The starting design was a nanobody that sat across several strands and loops of its target, an IrrE N-terminal-like domain-containing protein from Clostridia. The structures and binding effects described here, however plausible, were computed and never measured.

Target sequence: MTYIREAEKIANKYNTRNPVEIAKNMDISVVYLPFDELYGMACSLGKYRLIGVNSGLDEPIQRLVIAHELGHFVLHPEGNFFFILNETMFYSKFEYQANMFAIGLCYGEEVARYDYVREIASGKIENLCKIL

Starting design: QVQLQESGGGLVQAGGSLRLSCAASAAISRAVFVGWYRQAPGKERAAAAAAIGSSFTLAADSVKGRFTISRDNAKNTVYLQMNSLKPEDTAVYYCAAEWYRRGGQPYWGQGTQVTVSS

Predicted starting complex, target first:
């Protein structure tokens, strides 16, 4: 899929799959905030680009959320995006694309080819931690 | 159907201060993003300051140290404190807020004019 290929390009460009390191290399600030109803968000303010990540999530989930929000900056460069807790992706193709980007970034293109992985990407992001 | 209404704009001399207010018809404590944007004549609307979640604030480089965004949840109001004003701060200032559960789109106020004379 195109989204997974874009994630592979980013991983190769920065020679890492670690979303925190990639954000640093892209000059995107990562902040940890006590969100009540979000996994995270992608936001721009003038020249500043920012990923807010829910500080109440376990660290592996936080890394996947950061990768998801990086997907918005790579795939959807305009606007603010909110990653909502406990919501399915059926009404937002952009959020599904960001999940697929996150899978490609964190786990690689080979893992992202499996049909069950795409099904997990349509559900809760916590389930992505179970792939590996 | 959230309404935002700005007030507090006007004419001020360079070096002066002004506080803008934005009254909201929905609970500001539940807004995930609140921001102040400005549009100078002939220019595109640009972000000036924002607050994300309950405590994180940002300001554009051009106003950092001079503009401070805040909110008063009891009064359901967002503020922009503008100090050390310069003629280049002359613009229409817009309040914006996003409640992801209210349709996922930002709501905008009507704008308030700020004019800084030299």
């Amino acid at each position: 899929m195109t989204y997974i290929r874009e994630a592979e390009k980013i991983a190769n460009k920065y020679n890492t799959r670690n979303p925190v390191e990639i954000a640093k290399n892209m000059d995107i600030s990562v902040v940890y905030l006590p969100f009540d109803e979000l996994y995270g968000m992608a936001c721009s303010l003038g020249k500043y680009r920012l990923i807010g990540v829910n500080s109440g999530l376990d660290e592996p989930i936080q890394r996947l959320v950061i990768a998801h929000e990086l997907g918005h900056f790579v795939l959807h460069p305009e606007g603010n995006f909110f990653f909502i807790l406990n919501e399915t992706m059926f009404y937002s193709k952009f959020e599904y694309q960001a999940n697929m980007f996150a899978i490609g970034l964190c786990y690689g293109e080979e893992v992202a080819r499996y049909d069950y992985v795409r099904e997990i990407a349509s559900g809760k992001i916590e389930n992505l931690c179970k792939i590996l | 159907q959230v309404q935002l209404q700005e007030s507090g704009g006007g004419l001020v001399q360079a070096g002066g201060s002004l506080r803008l207010s934005c009254a909201a018809s929905a609970a500001i404590s539940r807004a995930v993003f609140v921001g102040w944007y400005r549009q100078a004549p002939g220019k595109e609307r640009a972000a000036a300051a924002a607050a994300i979640g309950s405590s994180f604030t940002l300001a554009a480089d051009s106003v950092k140290g001079r503009f401070t965004i805040s909110r008063d949840n009891a009064k359901n109001t967002v503020y922009l404190q503008m100090n050390s004003l310069k003629p280049e701060d002359t613009a229409v200032y817009y309040c914006a807020a996003e409640w992801y559960r209210r349709g996922g789109q930002p709501y905008w106020g009507q704008g308030t004019q700020v004019t800084v004379s030299s």

Numbering is sequential along each chain. The binder's CDR2 laid Ile52, Phe56 and Leu58 on a hydrophobic target patch including Val31, Leu33, Leu45 and Leu50. Its Phe33, in CDR1, touched target Cys43. In CDR3, Glu98 and Tyr100 rested against target Phe82, while Arg101 formed a salt bridge with target Glu37.

The first mutant, I52V with L58G, scored below the start. Binder Ile52 had touched target Leu33, Phe35, Met41 and Leu50, and binder Leu58 had covered target Leu45 and Leu50. With both shortened, no reliable pose emerged, probably because too much hydrophobic surface was gone.

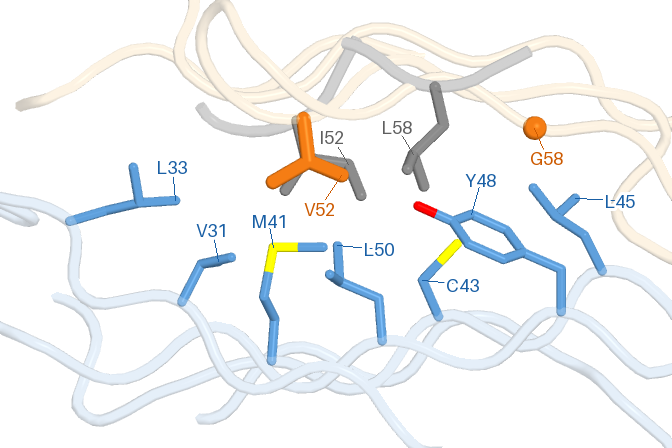
I52V and L58G near target Leu33, Met41, Leu45 and Leu50, with old side chains gray, new ones orange and target residues blue. The close-ups each come from a single predicted structure, whose polar contacts are dashed; the discussion ignores those that don't recur across predictions.

F56Y with R101G was predicted to be tolerated, scoring level with the start, which stayed in place. Tyrosine kept the ring's contacts with target Val31, Leu33 and Leu50. Glycine gave up the salt bridge to target Glu37, suggesting that this pairing was dispensable.

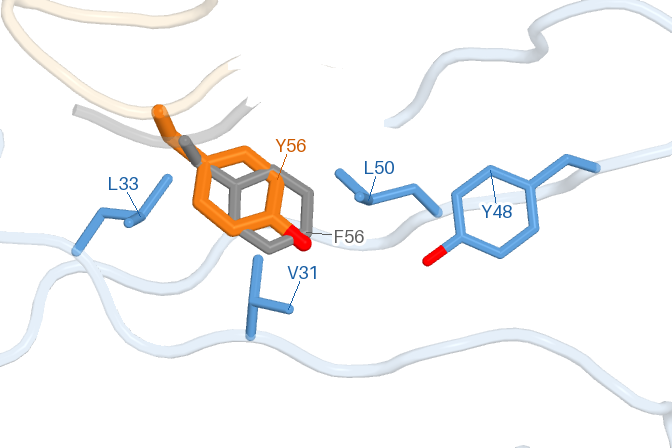
F56Y beside target Val31, Leu33 and Leu50.

Pairing F56Y with L58F came out ahead in the prediction and gave the best design so far. Binder Tyr56 again kept its partners, while Phe58 held target Leu45 and traded target Leu50 for Tyr48. An aromatic neighbor plausibly suited that tyrosine, though L58F was never tried alone.

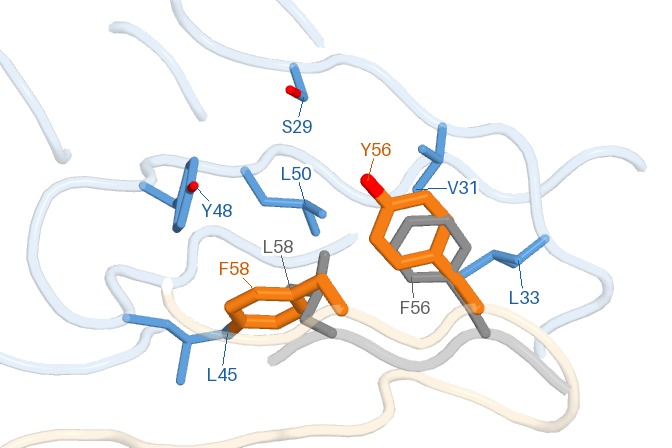
F56Y and L58F among target Val31, Leu33, Leu45, Tyr48 and Leu50.

On that background, Y56P with E98N scored far below its parent. Proline removed the ring covering target Val31, Leu33 and Leu50, and may have strained the backbone. Binder Glu98 had hydrogen-bonded to target Asn80, but without a trustworthy pose, the fate of that bond was unknown.

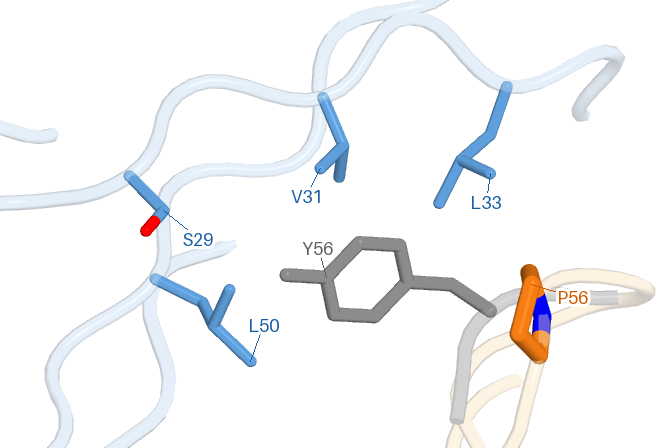
Y56P near target Val31, Leu33 and Leu50.

S55V was predicted to be damaging. Binder Ser55 had only grazed target Leu33, and the mutant could not be placed reliably, so the contacts offered no explanation. Perhaps a branched side chain suited this part of CDR2 poorly.

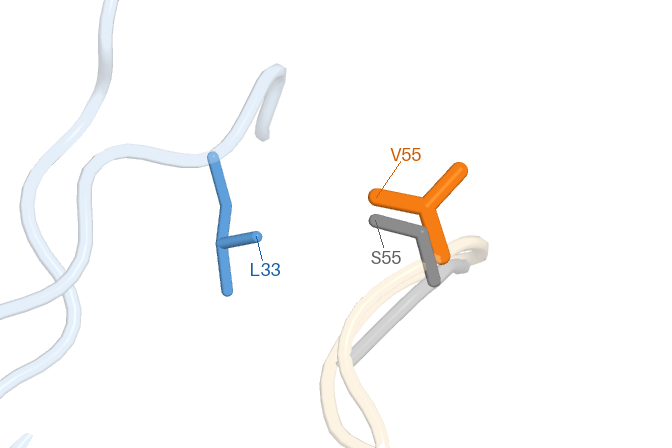
S55V beside target Leu33.

Next, F33T with Y100S came out far behind. Binder Phe33 had lain against target Cys43 and Leu45, while Tyr100 had hydrogen-bonded to target Glu37 and touched Leu38, Phe82 and Ile84. Small polar residues probably left both patches poorly covered, although the pose was too uncertain to tell.

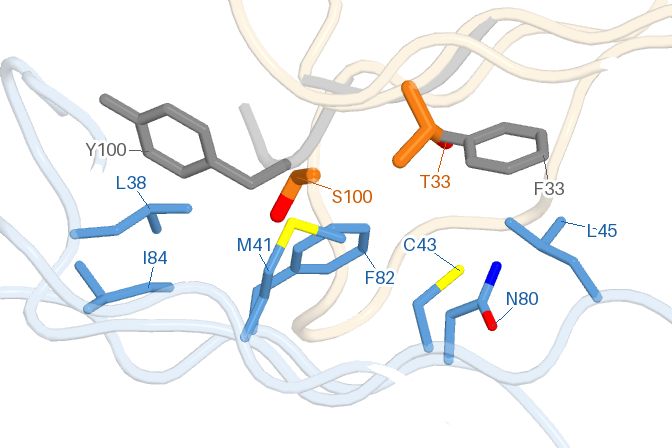
F33T and Y100S laid onto the earlier pose, near target Leu38, Cys43, Leu45 and Phe82.

G53M with E98S scored about even with the best design so far and was not kept. Methionine reached target Phe35, which glycine had hardly met, while serine lost the hydrogen bond to target Asn80 and most contact with Phe82. A gain and a loss may have cancelled.

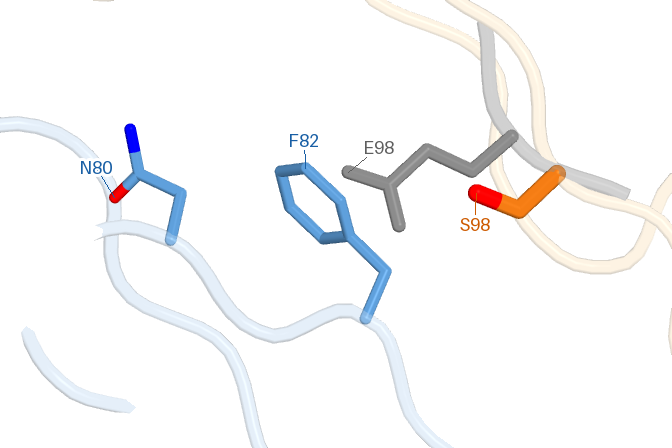
E98S beside target Asn80 and Phe82.

Y100L with G104P was predicted to be strongly advantageous, and both were carried forward. Leucine lost tyrosine's hydrogen bond but still nestled against target Glu37, Leu38, Phe82 and Ile84, a largely nonpolar group. Binder Pro104 made no consistent contact, though it may have stiffened CDR3. Elsewhere, binder Phe33 moved from target Cys43 to Phe82, and binder Arg30 gained a salt bridge as Asp61 lost one. Neither mutation could be credited separately.

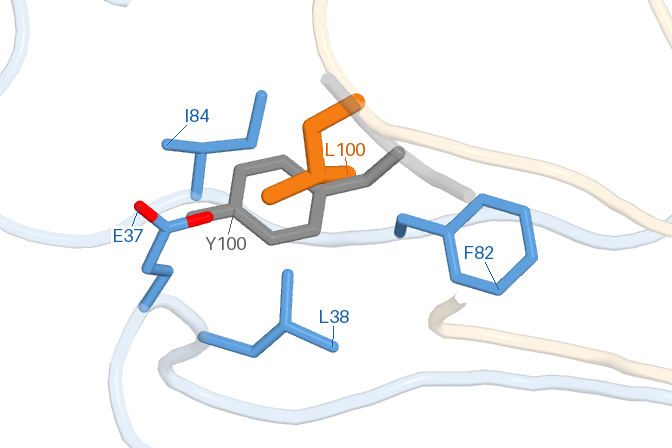
Y100L among target Glu37, Leu38, Phe82 and Ile84.

The mutant combining L100T and R101Y fell far behind in the prediction. Threonine held none of leucine's contacts steadily. Binder Arg101, which by now touched target Ile84 and paired with Glu87, gave way to a tyrosine leaning on target Leu38. The pose shifted, possibly because CDR3 had lost a hydrophobic anchor along with its salt bridge.

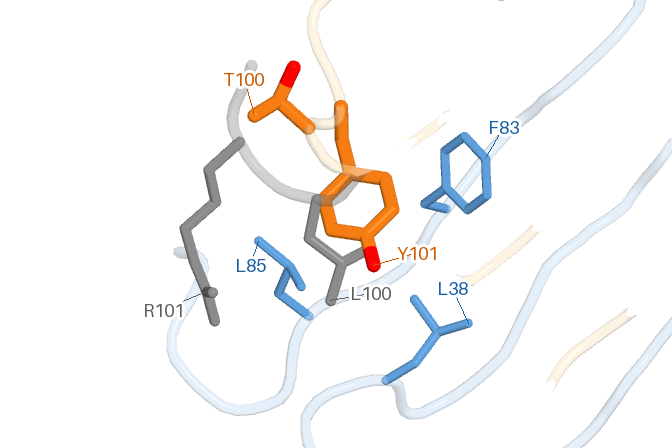
L100T and R101Y near target Leu38, Phe83 and Leu85, with the old binder laid onto the new pose.

I52D alone scored far below the best design so far, and yielded no dependable pose. Isoleucine had sat among target Leu33, Met41 and Leu50. Burying a carboxylate there would likely cost its hydration with no polar partner in return.

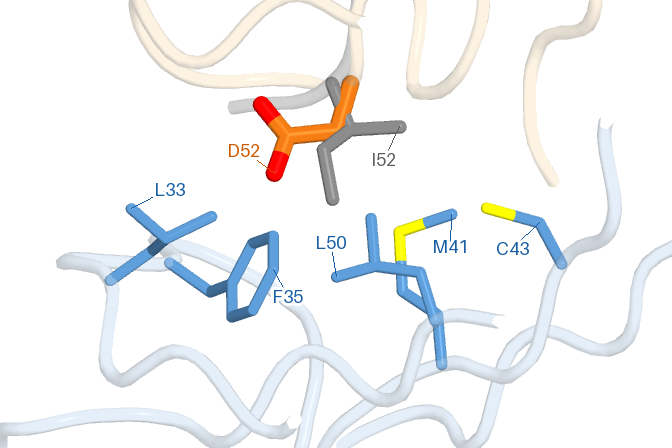
I52D laid onto the earlier pose, among target Leu33, Phe35, Met41 and Leu50.

F33A was predicted to be severely damaging. The ring had pressed on target Phe82, whereas alanine merely brushed target Met41. The binder shifted, its Val32 leaving target Phe82 and its Glu98 losing the bond to target Asn80. Bulk at this position apparently supported the neighboring contacts.

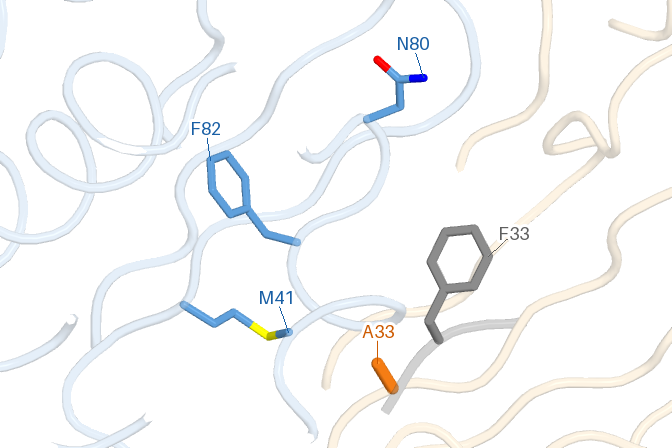
F33A near target Met41, Asn80 and Phe82.

E98N, this time alone, came out ahead and joined the best design so far. Like glutamate, asparagine hydrogen-bonded to target Asn80 and touched Phe82, but it was shorter and uncharged, which may have let CDR3 settle closer. Binder Pro104 gained contact with target Gly79, and binder Ile52 exchanged target Leu33 for Phe35. In hindsight, Y56P was the likelier culprit in the earlier pairing.

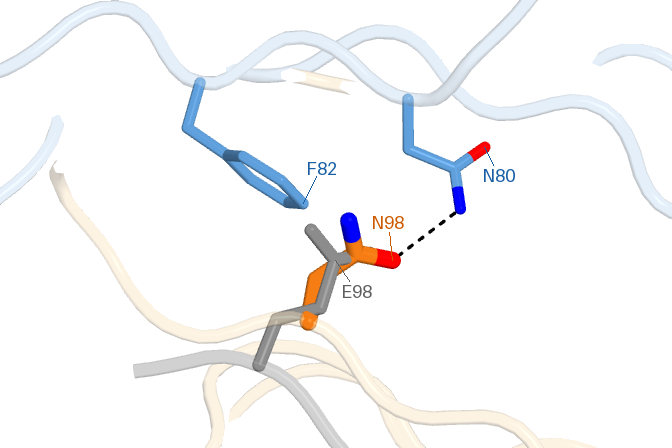
E98N beside target Asn80 and Phe82.

Y56F with P104G restored two starting residues and scored far below its parent, with no credible pose. Binder Pro104 had been resting on target Gly79 and Phe81, with a backbone-to-backbone hydrogen bond to Asn80. Since either ring at binder position 56 had earlier made the same contacts, flexible glycine was the more probable cause.

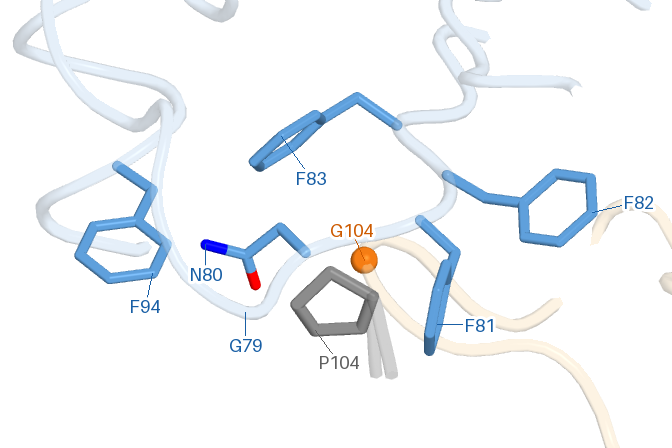
P104G near target Gly79, Asn80 and Phe81.

For N98Y with P104L, the prediction was heavy damage. Tyrosine still touched target Phe82 but lacked the hydrogen bond to Asn80, and leucine retained none of proline's contacts. Binder Leu100 also left target Phe82, suggesting that the larger pair disturbed the fit of CDR3.

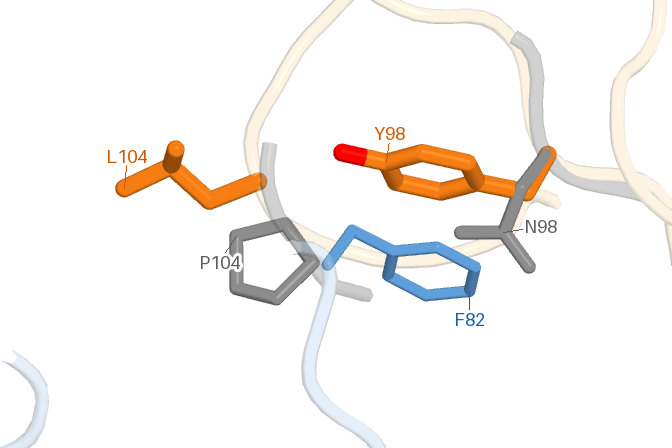
N98Y and P104L near target Phe82, with the old binder laid onto the new pose.

F33L scored above the best design so far and was kept. Where phenylalanine had touched target Leu45 and Phe82, leucine fitted against target Cys43 and Asn80. Binder Ala50, Ile52 and Ser55 gained contacts with target Leu45, Leu33 and Pro34, respectively. A somewhat smaller hydrophobic residue seemed to let the surfaces close together.

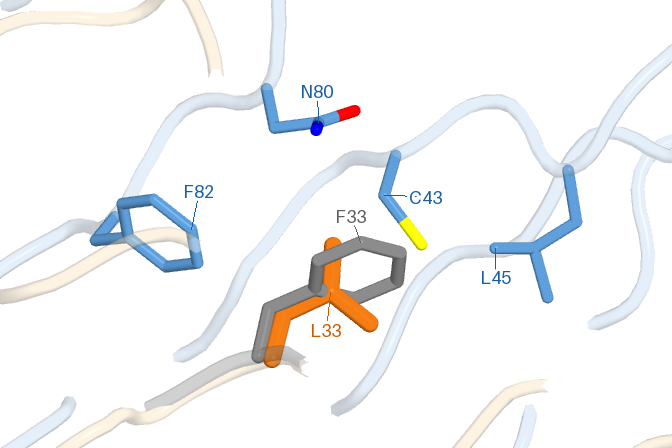
F33L among target Cys43, Leu45, Asn80 and Phe82.

L33Y, at the same binder position, came out behind in the prediction. The ring returned to target Leu45 and Phe82, and the contacts just gained by binder Ala50, Ile52 and Ser55 disappeared. This supported the idea that an aromatic ring held the surfaces apart.

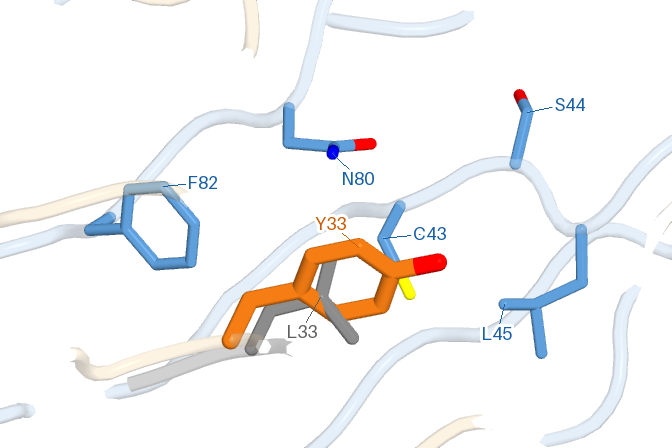
L33Y among target Cys43, Leu45, Asn80 and Phe82.

The best design overall therefore carried F33L, F56Y, L58F, E98N, Y100L and G104P. It scored far above the start, and its interface was modelled with confidence.

Final design: QVQLQESGGGLVQAGGSLRLSCAASAAISRAVLVGWYRQAPGKERAAAAAAIGSSYTFAADSVKGRFTISRDNAKNTVYLQMNSLKPEDTAVYYCAANWLRRGPQPYWGQGTQVTVSS

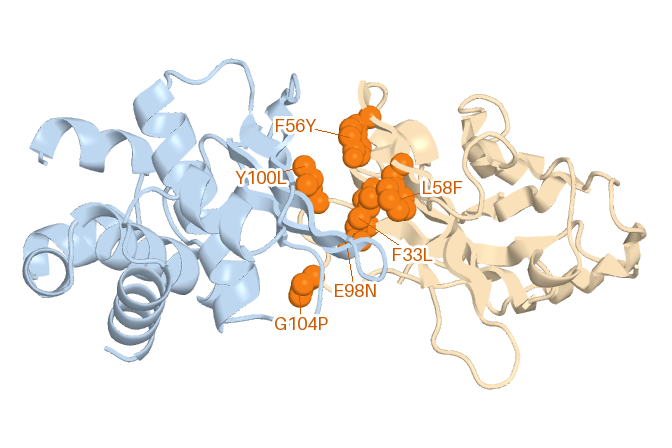
The final complex, with the target pale blue, the binder pale orange and side chains that differ from the start as orange spheres.

Against this target, the predictions favored covering two largely hydrophobic patches. For the one around target Leu33, Met41, Leu45 and Leu50, they preferred isoleucine at binder position 52 and aromatic rings at 56 and 58. For the one around target Phe82, they preferred a short, neutral hydrogen-bonding residue at binder position 98, along with leucine at 100 and proline at 104, a pair introduced together. Between the patches, binder position 33 did best with leucine, ahead of aromatic rings and far ahead of alanine. The changes to avoid were a negative charge at 52, valine at 55, a tiny side chain at 33 and, on the weaker evidence of paired mutations, proline at 56, glycine at 58, small polar residues at 100 and any loss of Pro104.